The target is an amidase domain-containing protein from Agaricomycetes.

Target sequence: MNIHTPSSSPPKLYKFHEPAPHFVQKSILDEEPAWVVDIALQALQDSGIEPAEWGALLYRRMGVPITIKDYFYLIPDDNITAASDILTSLGLPLSKPSRLHMLSEGDMAAKGIHHRISRSTLPSSVSHIVLYPLSFSTVLPSELERRPPLHISSSYRCPTIMVPRRTATYASLIRMMSRYSQHCATRTLLSSDLSELVGYDLLSLEGGYVDPEDSAEWERLDIDGRIQRAVALVRQWSWEEEWREGEQWIGDALAWIVEGTADIANLPCAP

Starting minibinder: MMTFAEFVRQIKSDPPPEWAEFFLNVLDKGVGILGKIFGVDLNEEDLAELRAILEENKDKLKELAKEYKEKKEKKKKK

All structures and binding outcomes described here were computed rather than measured.

## F4->T/V8->A

The first variant shrank two side chains in the binder's first helix: F4, which rested against target L100, and V8, which touched target S104. Its predicted binding was judged far worse than that of the starting design.

It could not be placed reliably on the target. Lost hydrophobic bulk was a plausible cause, though the two mutations' effects could not be separated. Neither was kept.

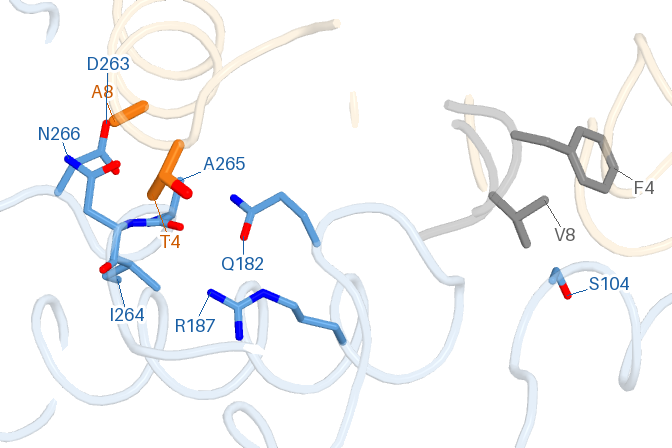
F4->T/V8->A laid onto the earlier pose, with old side chains gray, new ones orange and target residues, including S104, Q182 and R187, blue. Each close-up shows one of several predicted models, with close polar atoms joined by dashes; the description keeps to bonds found in a majority of the models.

## L50->I

Binder L50, in helix 4, also lay against target L100. Once L50->I was introduced, the design was predicted to bind far more tightly, and it became the best design so far.

I50 still touched L100. Elsewhere, binder T3, A5 and D14 gained contacts with target T188, L189 and T67, respectively, while binder R9 lost its hydrogen bond to S192. Isoleucine branches closer to the backbone than leucine and may have subtly reseated the binder.

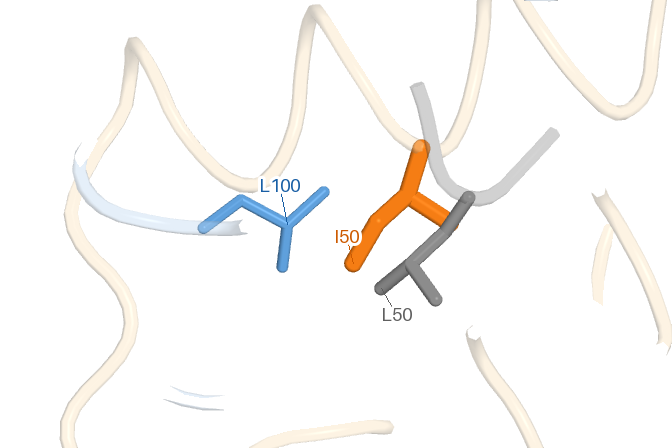
L50->I beside target L100.

## M2->L/K12->R/S13->Q

Binder loop residues M2 and S13 had no lasting target contacts, and K12 in helix 1 only grazed target K69, H101, E105 and S124. Together, the three mutations produced tighter predicted binding and were carried forward.

R12 formed a salt bridge with target E105 and both touched and hydrogen-bonded to H101, despite lying near the positive K69. Q13 met target I66 and hydrogen-bonded to the T67 backbone, while L2 stayed unengaged. The longer reach of R12 and Q13 probably helped, but no mutation was tested alone.

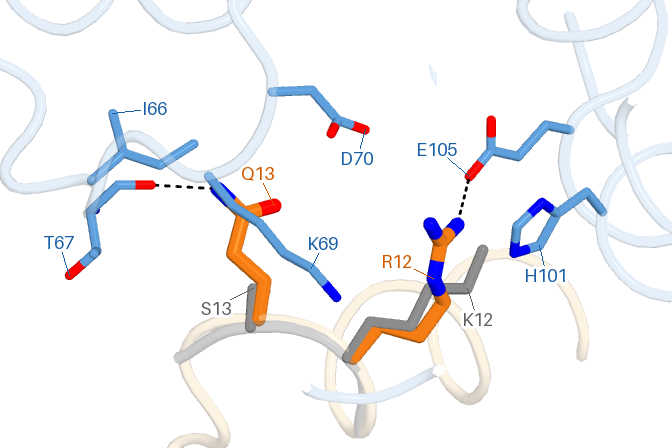
K12->R/S13->Q with target I66, T67, K69, H101 and E105.

## F4->L/Q13->E

Binder F4 now touched target L100, L103 and S104, while Q13 held I66 and the T67 backbone. The binder bearing F4->L/Q13->E was predicted to engage the target less tightly than the best design so far, and was dropped.

L4 reached only L103, and E13 merely brushed I66. Leucine offers less surface than phenylalanine, and glutamate lacks glutamine's hydrogen-bond donor, so either could have contributed.

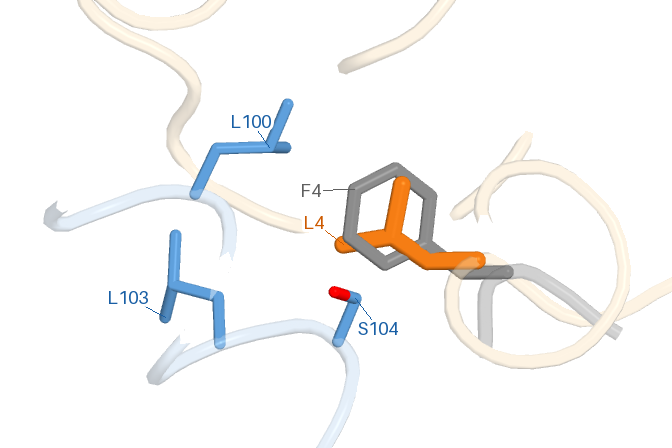
F4->L with target L100, L103 and S104.

## V8->S

Binder V8 sat against target L100 and S104. When the V8->S variant was compared with the best design so far, its predicted binding was judged far worse, so valine stayed.

S8 hydrogen-bonded to S104 but left L100, and binder Q13 lost its bond to target T67. The new hydrogen bond apparently could not replace nonpolar packing, perhaps because a hydroxyl must give up water to enter an interface.

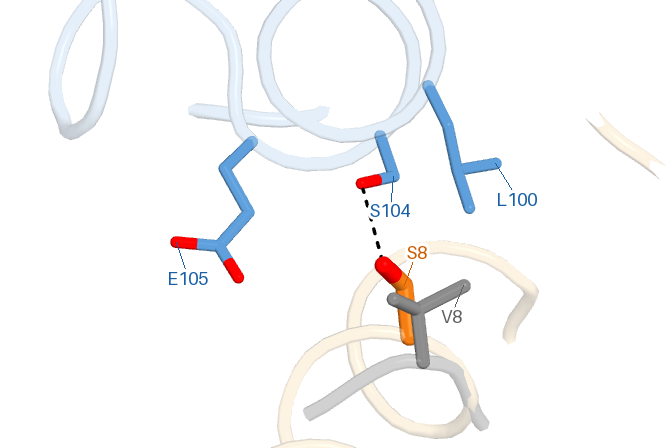
V8->S with target L100, S104 and E105.

## D14->R

Binder loop residue D14 hydrogen-bonded to both the backbone and side chain of target T67. With D14->R introduced, the design became a weaker predicted binder and was set aside.

R14 instead touched target P65 and formed a salt bridge with E196, while neighboring Q13 also lost its T67 bond. The short aspartate seemed to support a local network worth more than the new charge pair.

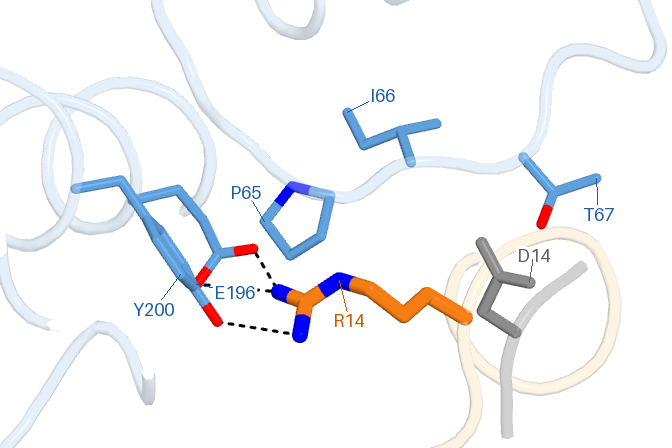
D14->R with target P65, I66, T67 and E196.

## T3->L/V8->T/E56->W

Binder T3, in a loop, touched target T188, V8 touched L100 and S104, and E56 in helix 4 hydrogen-bonded to target S124. The triple mutation produced far looser predicted binding and was discarded.

L3 kept the T188 contact, W56 touched S124 without hydrogen bonds, and T8 bonded to S104 but lost L100. That loss echoed V8->S and suggested a cost for polarity at position 8, although the other mutations may have shared the blame.

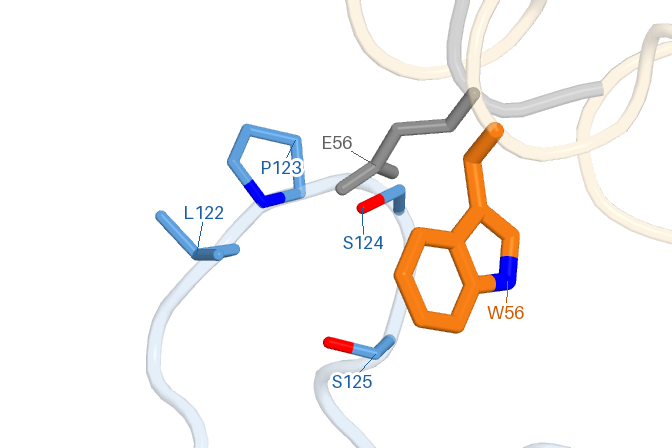
E56->W with target L122, P123, S124 and S125.

## Q13->L

Binder Q13 lay against target I66 and hydrogen-bonded to the T67 backbone. The binder bearing Q13->L was expected to engage the target far less tightly than the best design so far, and glutamine was retained.

L13 touched target I66 and E196, but its side chain could not hydrogen-bond. Losing the T67 bond and placing a nonpolar group beside a carboxylate were both likely costs.

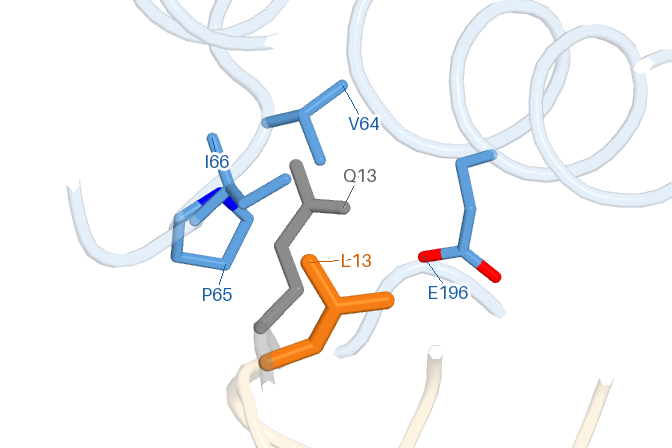
Q13->L, with the old binder laid onto the new pose, near target V64, P65, I66 and E196.

## P15->I/W19->H

Neither binder P15, in a loop, nor W19, in helix 2, made steady contact with the target. The P15->I/W19->H variant's computed binding was judged better, making it the best design so far.

Neither new residue made steady contact either, so direct contacts did not explain the gain. An effect on the binder's own shape was possible.

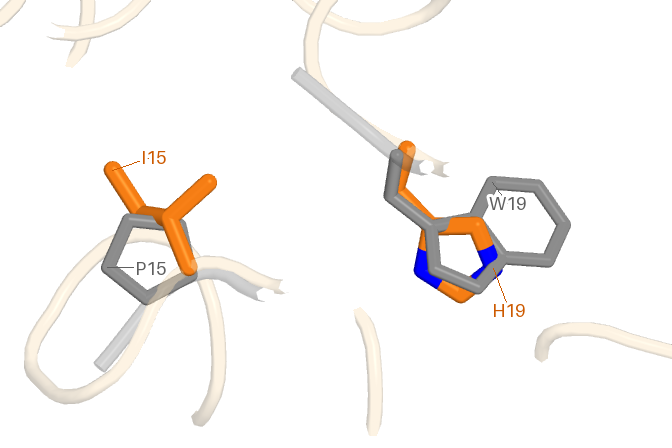
P15->I/W19->H, with no target residue close enough to be drawn.

## D46->T/E49->A

In binder helix 4, D46 formed a salt bridge with target R99 and hydrogen-bonded to the L100 backbone. E49 hydrogen-bonded to target S98 and touched L100 and P123. Once both were mutated, the design became a far weaker predicted binder and was not kept.

T46 touched only L100 and A49 only P123, and binder D41 lost its backbone bond to R99. Removing both carboxylates probably dismantled a polar anchor, though each one's share was unresolved.

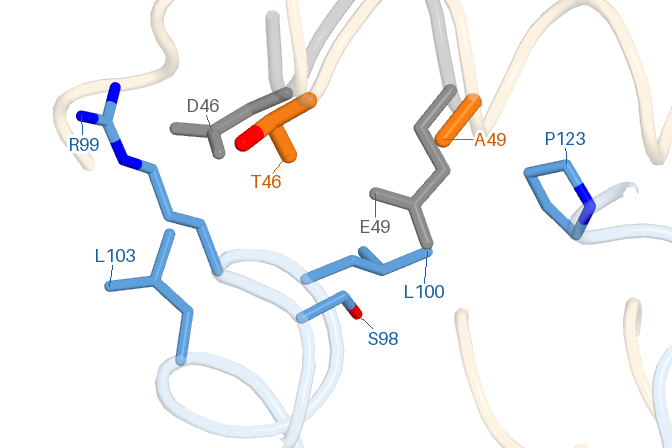
D46->T/E49->A with target S98, R99, L100 and P123.

## V8->S/D14->Y

Binder V8 still contacted target L100 and S104, and D14 still bonded to T67. Compared with the best design so far, V8->S/D14->Y produced looser predicted binding and was dropped.

S8 again traded packing for a bond to S104. Y14 lay against target I66 and T67 and bonded to the P65 backbone, while binder Q13 gained hydrogen bonds to target D70. These gains may have softened the large penalty seen earlier with V8->S alone.

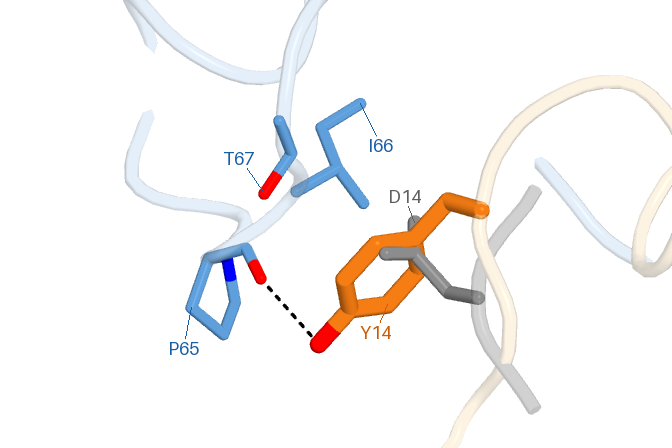
D14->Y with target P65, I66 and T67.

## D14->Y/I53->S

This variant changed binder D14, the partner of target T67, along with I53, which touched target P123 from helix 4. It was predicted to engage the target less tightly than the best design so far, and neither mutation was kept.

Y14 found no steady partner this time, so its earlier contacts seemed to depend on context. S53 scarcely reached P123, and binder K75 lost a salt bridge with target D214. Either mutation could have caused the decline.

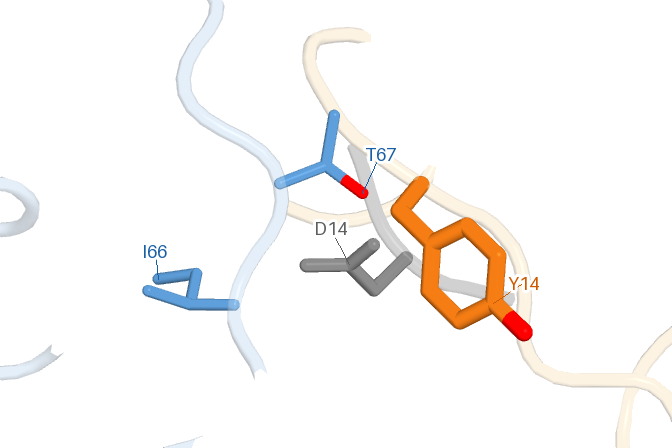
D14->Y with target I66 and T67.

## F4->H

The ring of binder F4 lay across target L100, L103 and S104. Against the best design so far, the F4->H variant's predicted binding was judged far worse, so phenylalanine stayed.

H4 kept L103 and S104 but lost L100, as leucine had, and binder Q13 let go of target I66 and T67. Histidine was probably too small and polar for this leucine patch.

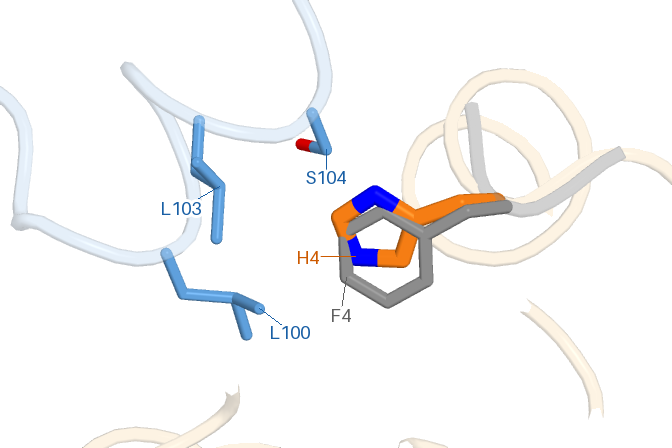
F4->H with target L100, L103 and S104.

## D46->K

Binder D46 paired with target R99 and the L100 backbone. Once D46->K reversed its charge, the design became a far weaker predicted binder and was discarded.

No dependable bound arrangement emerged. The likely reason was that lysine replaced attraction to R99 with repulsion and could not accept a backbone hydrogen bond.

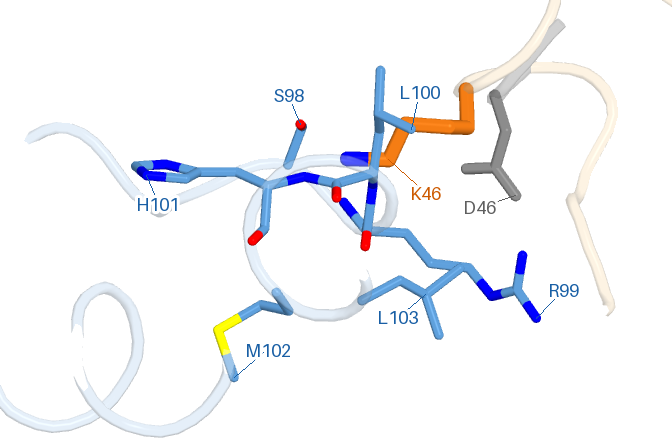
D46->K laid onto the earlier pose, with target residues including S98, R99 and L100.

## R9->I

Binder R9, in helix 1, leaned on target L189 and formed a salt bridge with D193. R9->I produced far looser predicted binding than the best design so far, and arginine was retained.

I9 lost both partners and touched target E105 instead, while contacts shifted at binder T3, F4 and A5. Arginine's length and charge probably helped hold this helix in position.

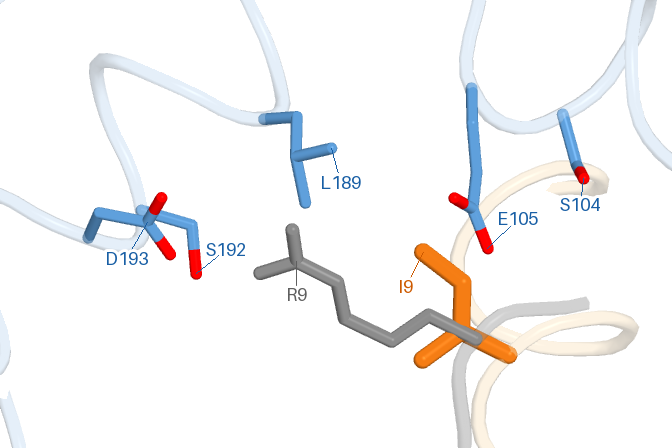
R9->I with target S104, E105, L189, S192 and D193.

## The final design and what the target favored

The best design overall carried M2->L/K12->R/S13->Q/P15->I/W19->H/L50->I. It was predicted to bind far better than the start, with a confidently modelled interface.

Final sequence: MLTFAEFVRQIRQDIPPEHAEFFLNVLDKGVGILGKIFGVDLNEEDLAEIRAILEENKDKLKELAKEYKEKKEKKKKK

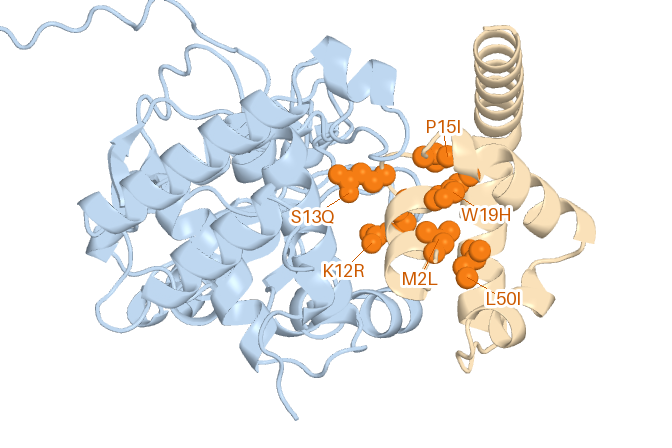
The final complex, with the target pale blue, the binder pale orange and side chains that differ from the start as orange spheres.

The predictions favored nonpolar packing around target L100, supplied by a large aromatic at binder position 4, valine at 8 and isoleucine at 50. Around that core they favored complementary charges, pairing binder D46 with target R99, R9 with D193 and, less certainly, R12 with E105. In the binder's loop, they preferred an amide at 13 and a short acid at 14, both hydrogen-bonding to target T67. Binder E49, I53 and E56 contacted the target, but were changed only alongside other residues.

The predictions argued against smaller or more polar side chains at 4 and 8, nonpolar replacements at 9 and 13, bulky ones at 14, and positive charge at 46. A new hydrogen bond or salt bridge was no guarantee of tighter predicted binding when it came at the expense of these contacts.